Engineer: The target is a helix-turn-helix domain protein from Ketogulonicigenium vulgare, possibly just one domain of it.

Target sequence: MTSLCPHNVDYSKSTFSGLPKISQFVNYSSMGNKRSEPGQYAEIGDRLEAIRKVFSDLNQKDWAEKHHFGHSTYNNWVTGIRRIPVESAEALCDLYGVDLDFIYRGRRDGLPDNLKKVL

Starting binder, a 73-residue minibinder: SPEERELMRLFQLFRRWYKELVIPLGLDKNLSIKNDYDDIMEMAEEGRGNVDALYDAMDDVVTLMKQVEKLLQ

In silico complex, binder last:
Amino acid sequence: MTSLCPHNVDYSKSTFSGLPKISQFVNYSSMGNKRSEPGQYAEIGDRLEAIRKVFSDLNQKDWAEKHHFGHSTYNNWVTGIRRIPVESAEALCDLYGVDLDFIYRGRRDGLPDNLKKVL
Amino acid sequence: SPEERELMRLFQLFRRWYKELVIPLGLDKNLSIKNDYDDIMEMAEEGRGNVDALYDAMDDVVTLMKQVEKLLQ
């Protein structure tokens, strides 16, 4: 009996029994230091969240899943530690009628009038 | 640094997990999983010389592995 920690049940096939387990990584994830500075792209992240909130009732996880962004990837854009890649930003532009100047630069003058009122 | 070397070893181990579990099960066809994997590996490479960035990426490793584990239940 494994000591009641999460164990091999997560890798349900015997051909995978020698593979890395989550427990090998968890000790290092909890050891991360608090970052001393905010994410430099936080303003971009705020505008991505504005788009999500205007166009959906979905939480961040379900929104990222809908768009195939990756759950952690979207969170990193929102916090601003990473910048949304242009291809993903273009997908939002195509779907929701925003533009790259809004997403990246915060310019509102290119938005349709109905979106200027709510973004 | 010894700390950075150990983290990079863990990212190599994570890459092996992806190639030997996720890909054979077809879970890489889930674009959210694939895009998280790709972003994590990019964060690890870009984080060379910045141990705090590597620890942030390791948090995302654990998150993705938990997501896959849930799908396999």

What is the site like?

Analyst: All structures and binding effects here are computed, not measured. Binder helices 1 and 3 cover a largely hydrophobic target patch around P20, I22, F25 and Y28. Helix 2 meets a more polar stretch, target H68 to T73, along with target R82.

Engineer: What happens to affinity with L21F and D39E in the binder?

Analyst: Predicted affinity holds steady, so the start remains the incumbent. In helix 1, F21 keeps leucine's packing on target F16 and L19 but loses Y11. In helix 2, E39 preserves the salt bridge to target R82. Both mutations conserve the original chemistry, which may explain the tie.

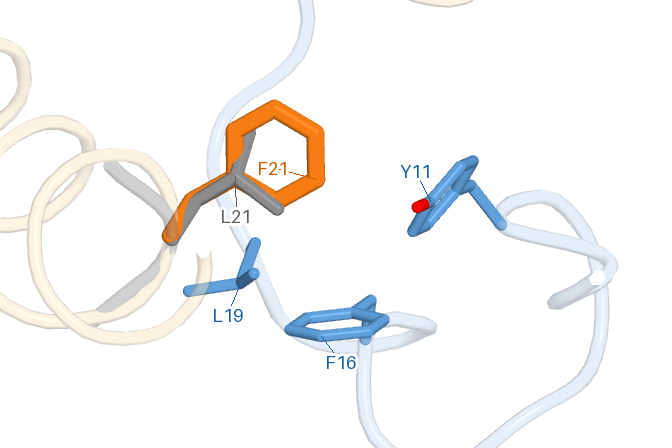
L21F beside target Y11, F16 and L19, with the old side chain gray, the new one orange and target residues blue. These views use one predicted model apiece and draw its polar contacts as dashes; a bond that most other predictions lack is treated as absent in the text.

Engineer: Up, down or flat after D36E and D59L?

Analyst: Far down, with no reliable complex predicted. D36, in helix 2, normally hydrogen-bonds to the backbone of target H71, S72 and T73, and glutamate may be too long for that fit. But D59, in helix 3 against target S29, also changes, so the blame is unsettled.

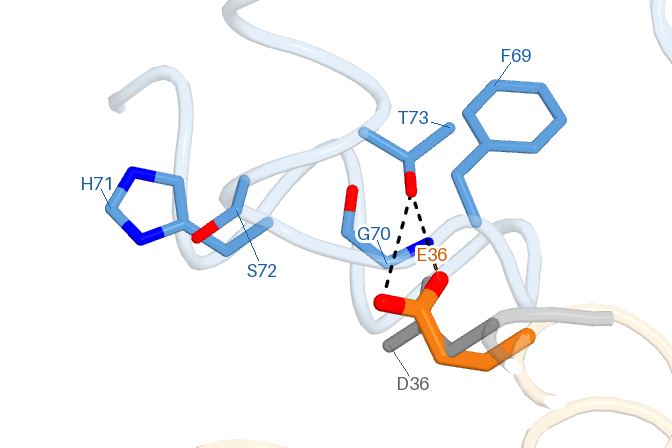
D36E with target F69 through T73.

Engineer: A colleague thinks V61L with L72E binds more poorly than the incumbent. True?

Analyst: No, predicted binding is comparable, and the incumbent stays. Both sit in helix 3. Leucine at 61 packs on target F25 as valine does, while position 72 has no lasting target contact either way.

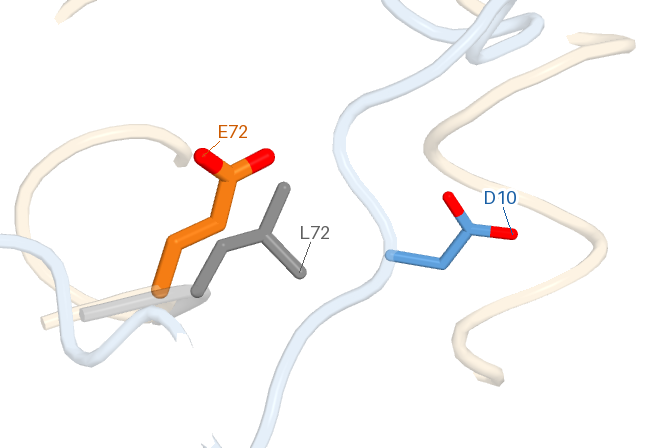
L72E near target D10.

Engineer: Are L25F and V61P worth making?

Analyst: Probably not; binding is predicted to fall sharply. In helix 1, the new phenylalanine extends leucine's contact with target F16 to P6, V9 and Y11. P61 still touches target F25, but proline lacks the amide hydrogen a helix needs. Distortion of helix 3 is a plausible cause, especially as neighbouring V62 loses target S29.

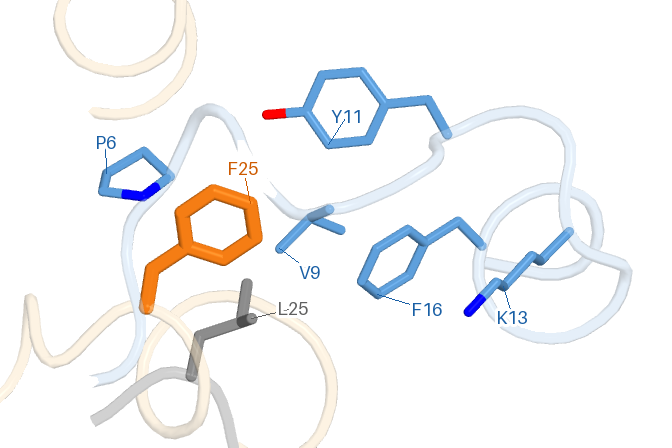
L25F with target P6, V9, Y11, K13 and F16.

Engineer: How does affinity respond to D60N and L72F?

Analyst: It is predicted to stay level, so neither is kept. In helix 3, N60 remains against target S72 but loses aspartate's hydrogen bond to N76. F72 gains packing on target P6, V9 and Y11. These changes may cancel, or both may matter little.

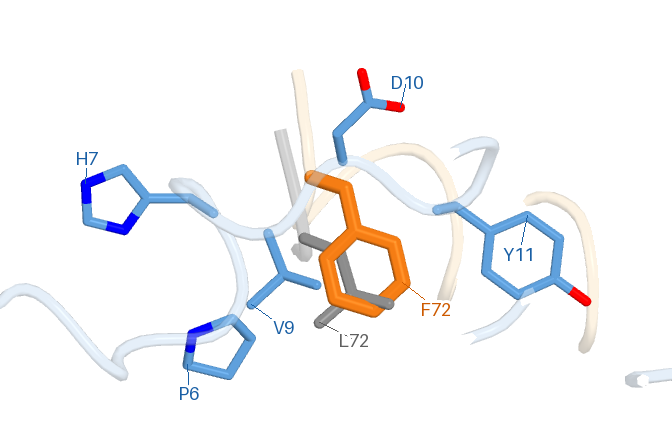
L72F with target P6, H7, V9, D10 and Y11.

Engineer: Which way does binding go with Q12K and T63Y?

Analyst: Up, in the prediction, making this the new incumbent. T63, in helix 3, only grazes target S72, whereas tyrosine reaches target H71, packing against it and forming a hydrogen bond. Binder D36 also adds a bond to S72. Position 12, in helix 1, makes no steady contact before or after, so tyrosine is the likelier contributor.

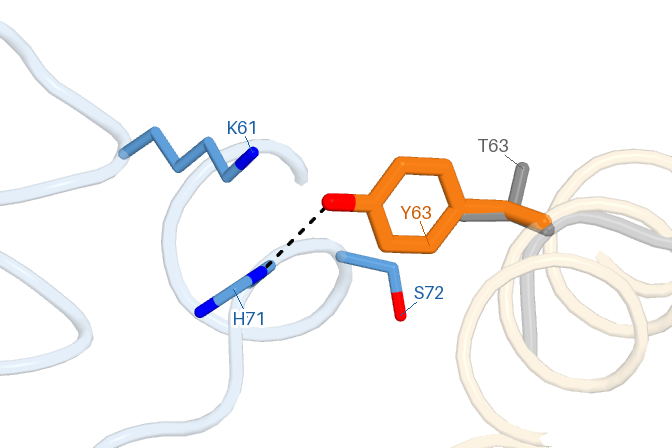
T63Y with target K61, H71 and S72.

Engineer: Is my colleague right that L13I with D36S weakens binding?

Analyst: Yes, greatly, by prediction: no dependable pose emerges. L13, in helix 1, normally packs on target P20 and F25, and isoleucine branches differently. Serine at 36 lacks the charge and reach that probably sustain aspartate's bonds to target H71 through T73. Either could be responsible.

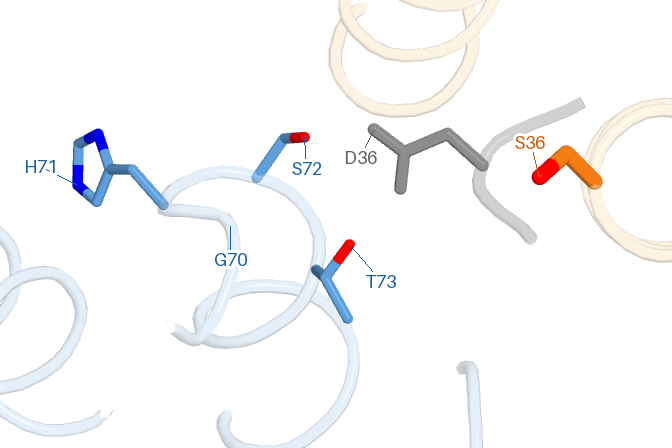
D36S with target G70, H71, S72 and T73.

Engineer: I'm thinking about E20R and Y63F. Worth it?

Analyst: Probably not; a large loss is predicted, with no clear placement of the binder. Phenylalanine lacks the hydroxyl available for bonding to target H71. E20R reverses a helix 1 charge beside target L19, so the loss cannot be pinned on the hydroxyl alone.

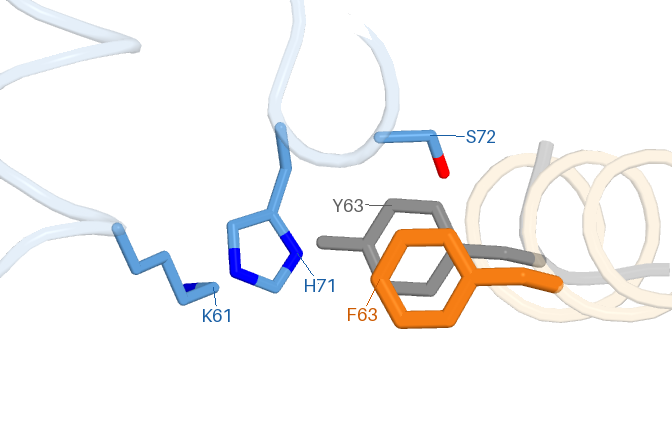
Y63F with target K61, H71 and S72.

Engineer: What do D60E and Y63D do to affinity?

Analyst: Predicted affinity drops steeply, and the pose becomes uncertain. Aspartate at 63 removes the ring that rests on target H71, while glutamate lengthens the side chain fitted against target S72 and N76. Disturbing both neighbouring contacts may be too much.

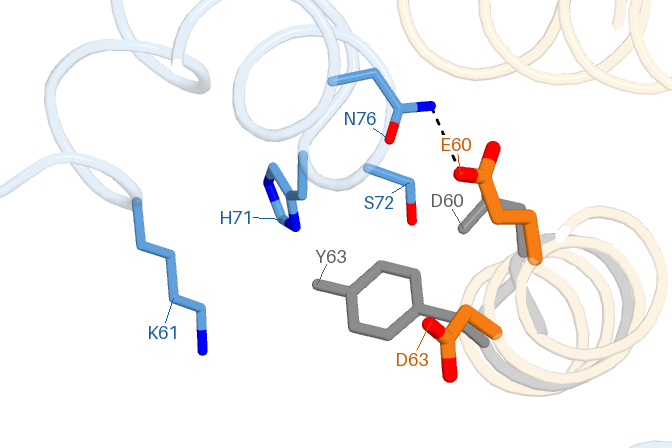
D60E and Y63D with target K61, H71, S72 and N76.

Engineer: And L10I with D60W: up, down or flat?

Analyst: Well down, as modelled. I10, in helix 1, retains leucine's packing on target F25 and Y28. W60 touches target H71, S72 and N75 but loses the bond to N76, and binder S32 loses its bond to target E65. Since asparagine at 60 also drops the N76 bond without a net cost, tryptophan's bulk is a better suspect, though I10 is not cleared.

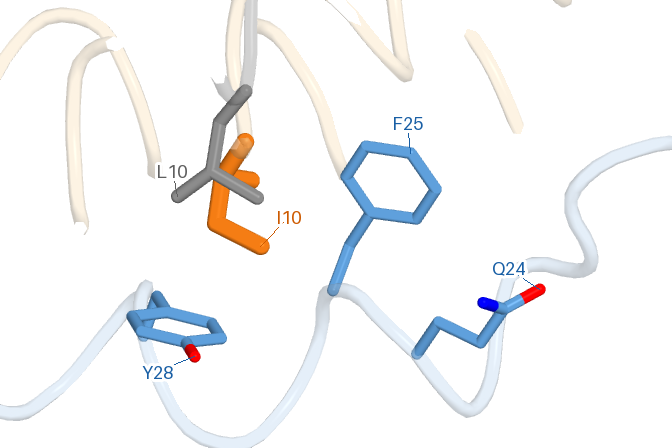
L10I with target Q24, F25 and Y28.

Engineer: My colleague expects poorer binding from L21T and M65G. Is that so?

Analyst: Yes, the prediction is weaker. Threonine gives up leucine's packing on target F16 and L19, only brushing Y11 and F16. Glycine removes the helix 3 methionine that covers target I22 and F25, and tends to loosen helices. Binder W17 also loses target P20. Reduced hydrophobic burial probably explains the decline.

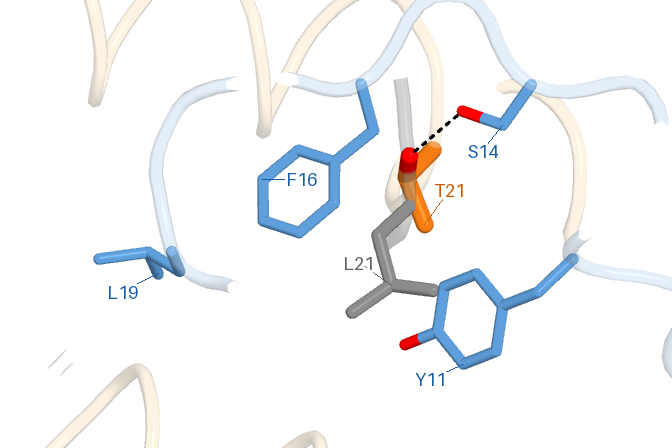
L21T with target Y11, S14, F16 and L19.

Engineer: Would N35S and D36W be worthwhile?

Analyst: Probably not; predicted binding is far poorer, without a trustworthy pose. Serine shortens the helix 2 residue that bonds to the backbone of target H68, and tryptophan cannot reproduce aspartate's hydrogen bonds. Glutamate, serine and tryptophan at 36 all accompany a lost pose, which suggests aspartate matters, although each comes with a second mutation.

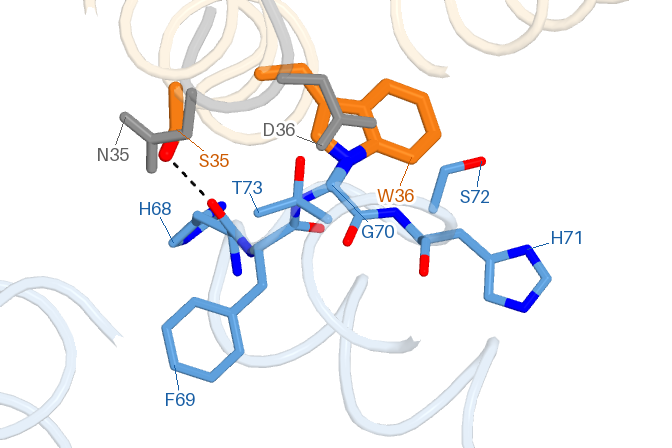
D36W and N35S with target H68 through T73.

Engineer: What becomes of affinity with D56E and V62I?

Analyst: It is predicted to fall. In helix 3, position 56 shifts from target I81 to R35, while I62 keeps valine's contacts with target F25, V26 and S29. The contacts offer no clear explanation.

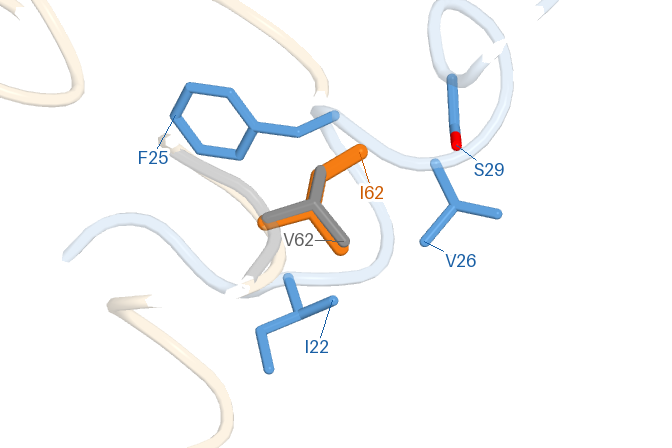
V62I with target I22, F25, V26 and S29.

Engineer: Does binding rise, fall or hold after D39M and M58I?

Analyst: It rises in the prediction, and this variant becomes the incumbent. M39 gives up the salt bridge to target R82 but still packs on R82 and T73, adding S72 and N76. Its flexible, nonpolar chain may fill that space better than either acid, and binder E42 and E46 are available to pair with R82. In helix 3, I58 keeps target Y28 and trades F25 for S29. Either mutation could contribute.

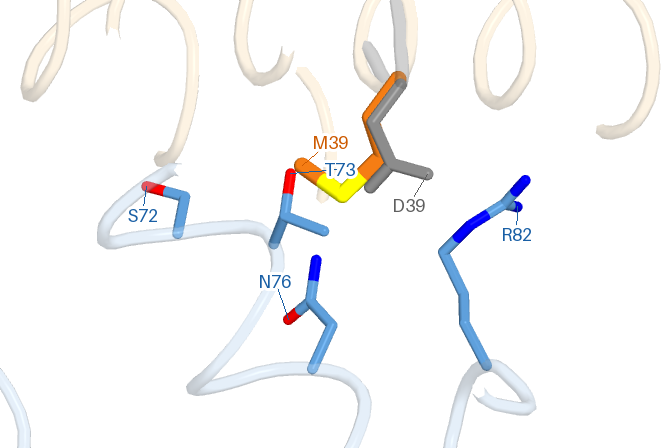
D39M with target S72, T73, N76 and R82.

Engineer: Does D52H with V62A bind more poorly, as my colleague suspects?

Analyst: No, the modelled binding is similar, and the incumbent stands. Histidine loses aspartate's contact with target N33. Alanine gives up packing on target F25 and V26 and only skims I22 and S29. Apparently neither original side chain is essential here.

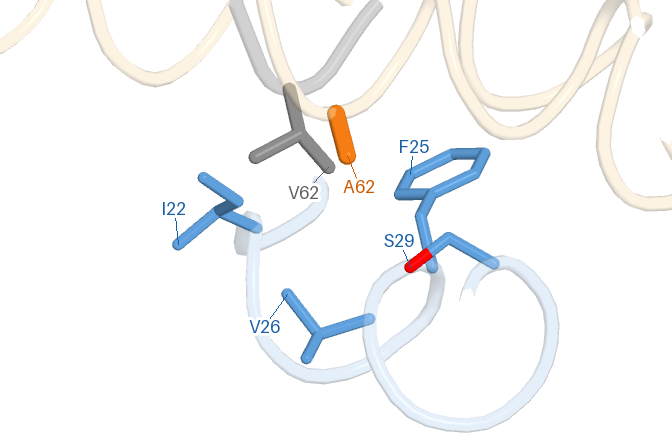
V62A with target I22, F25, V26 and S29.

Engineer: Is there a case for L25R and D56I?

Analyst: Probably, yes. A gain in binding is predicted, and both carry forward. In the incumbent, D56 scarcely touches target I81. Isoleucine instead packs on target K34 and R35, plausibly against their aliphatic stems, and its backbone hydrogen-bonds to R35. Binder D59 gains a salt bridge to R35 too. Position 25 has no steady contact as leucine or arginine, so I56 is the likelier, though unproven, cause.

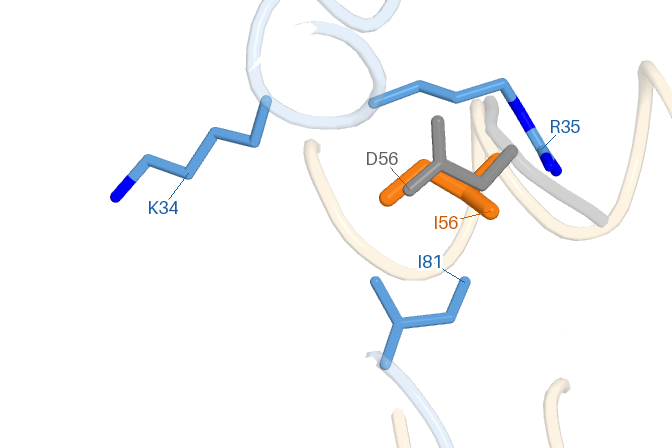
D56I with target K34, R35 and I81.

Engineer: Which design is best overall?

Analyst: That last variant, carrying Q12K, L25R, D39M, D56I, M58I and T63Y. It is predicted to bind far better than the start, with a confidently modelled interface.

Final binder: SPEERELMRLFKLFRRWYKELVIPRGLDKNLSIKNDYDMIMEMAEEGRGNVDALYIAIDDVVYLMKQVEKLLQ

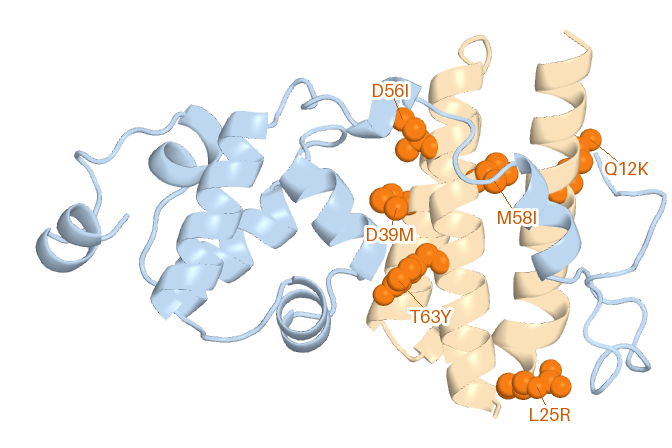
The final complex, with the target pale blue, the binder pale orange and side chains that differ from the start as orange spheres.

Engineer: So what does this target want from a binder?

Analyst: The predictions favor hydrophobic cover of target L19 through Y28, supplied by binder L10, L13, F14, W17, L21, V61 and M65. They favor short polar residues beside target H68 through T73: N35 and, above all, D36. Around these, they favor tyrosine at 63 for target H71, methionine at 39 beside R82, and isoleucine at 56 along K34 and R35. In the final model, binder E42 and E46 pair with target R82, and D59 and D60 with R35.

They argue against replacing D36 or Y63, enlarging position 60, putting proline in helix 3, or shrinking 21 and 65 together. Extra packing from position 72 brings no evident gain. Because every variant pairs two mutations, these preferences at single positions remain inferences.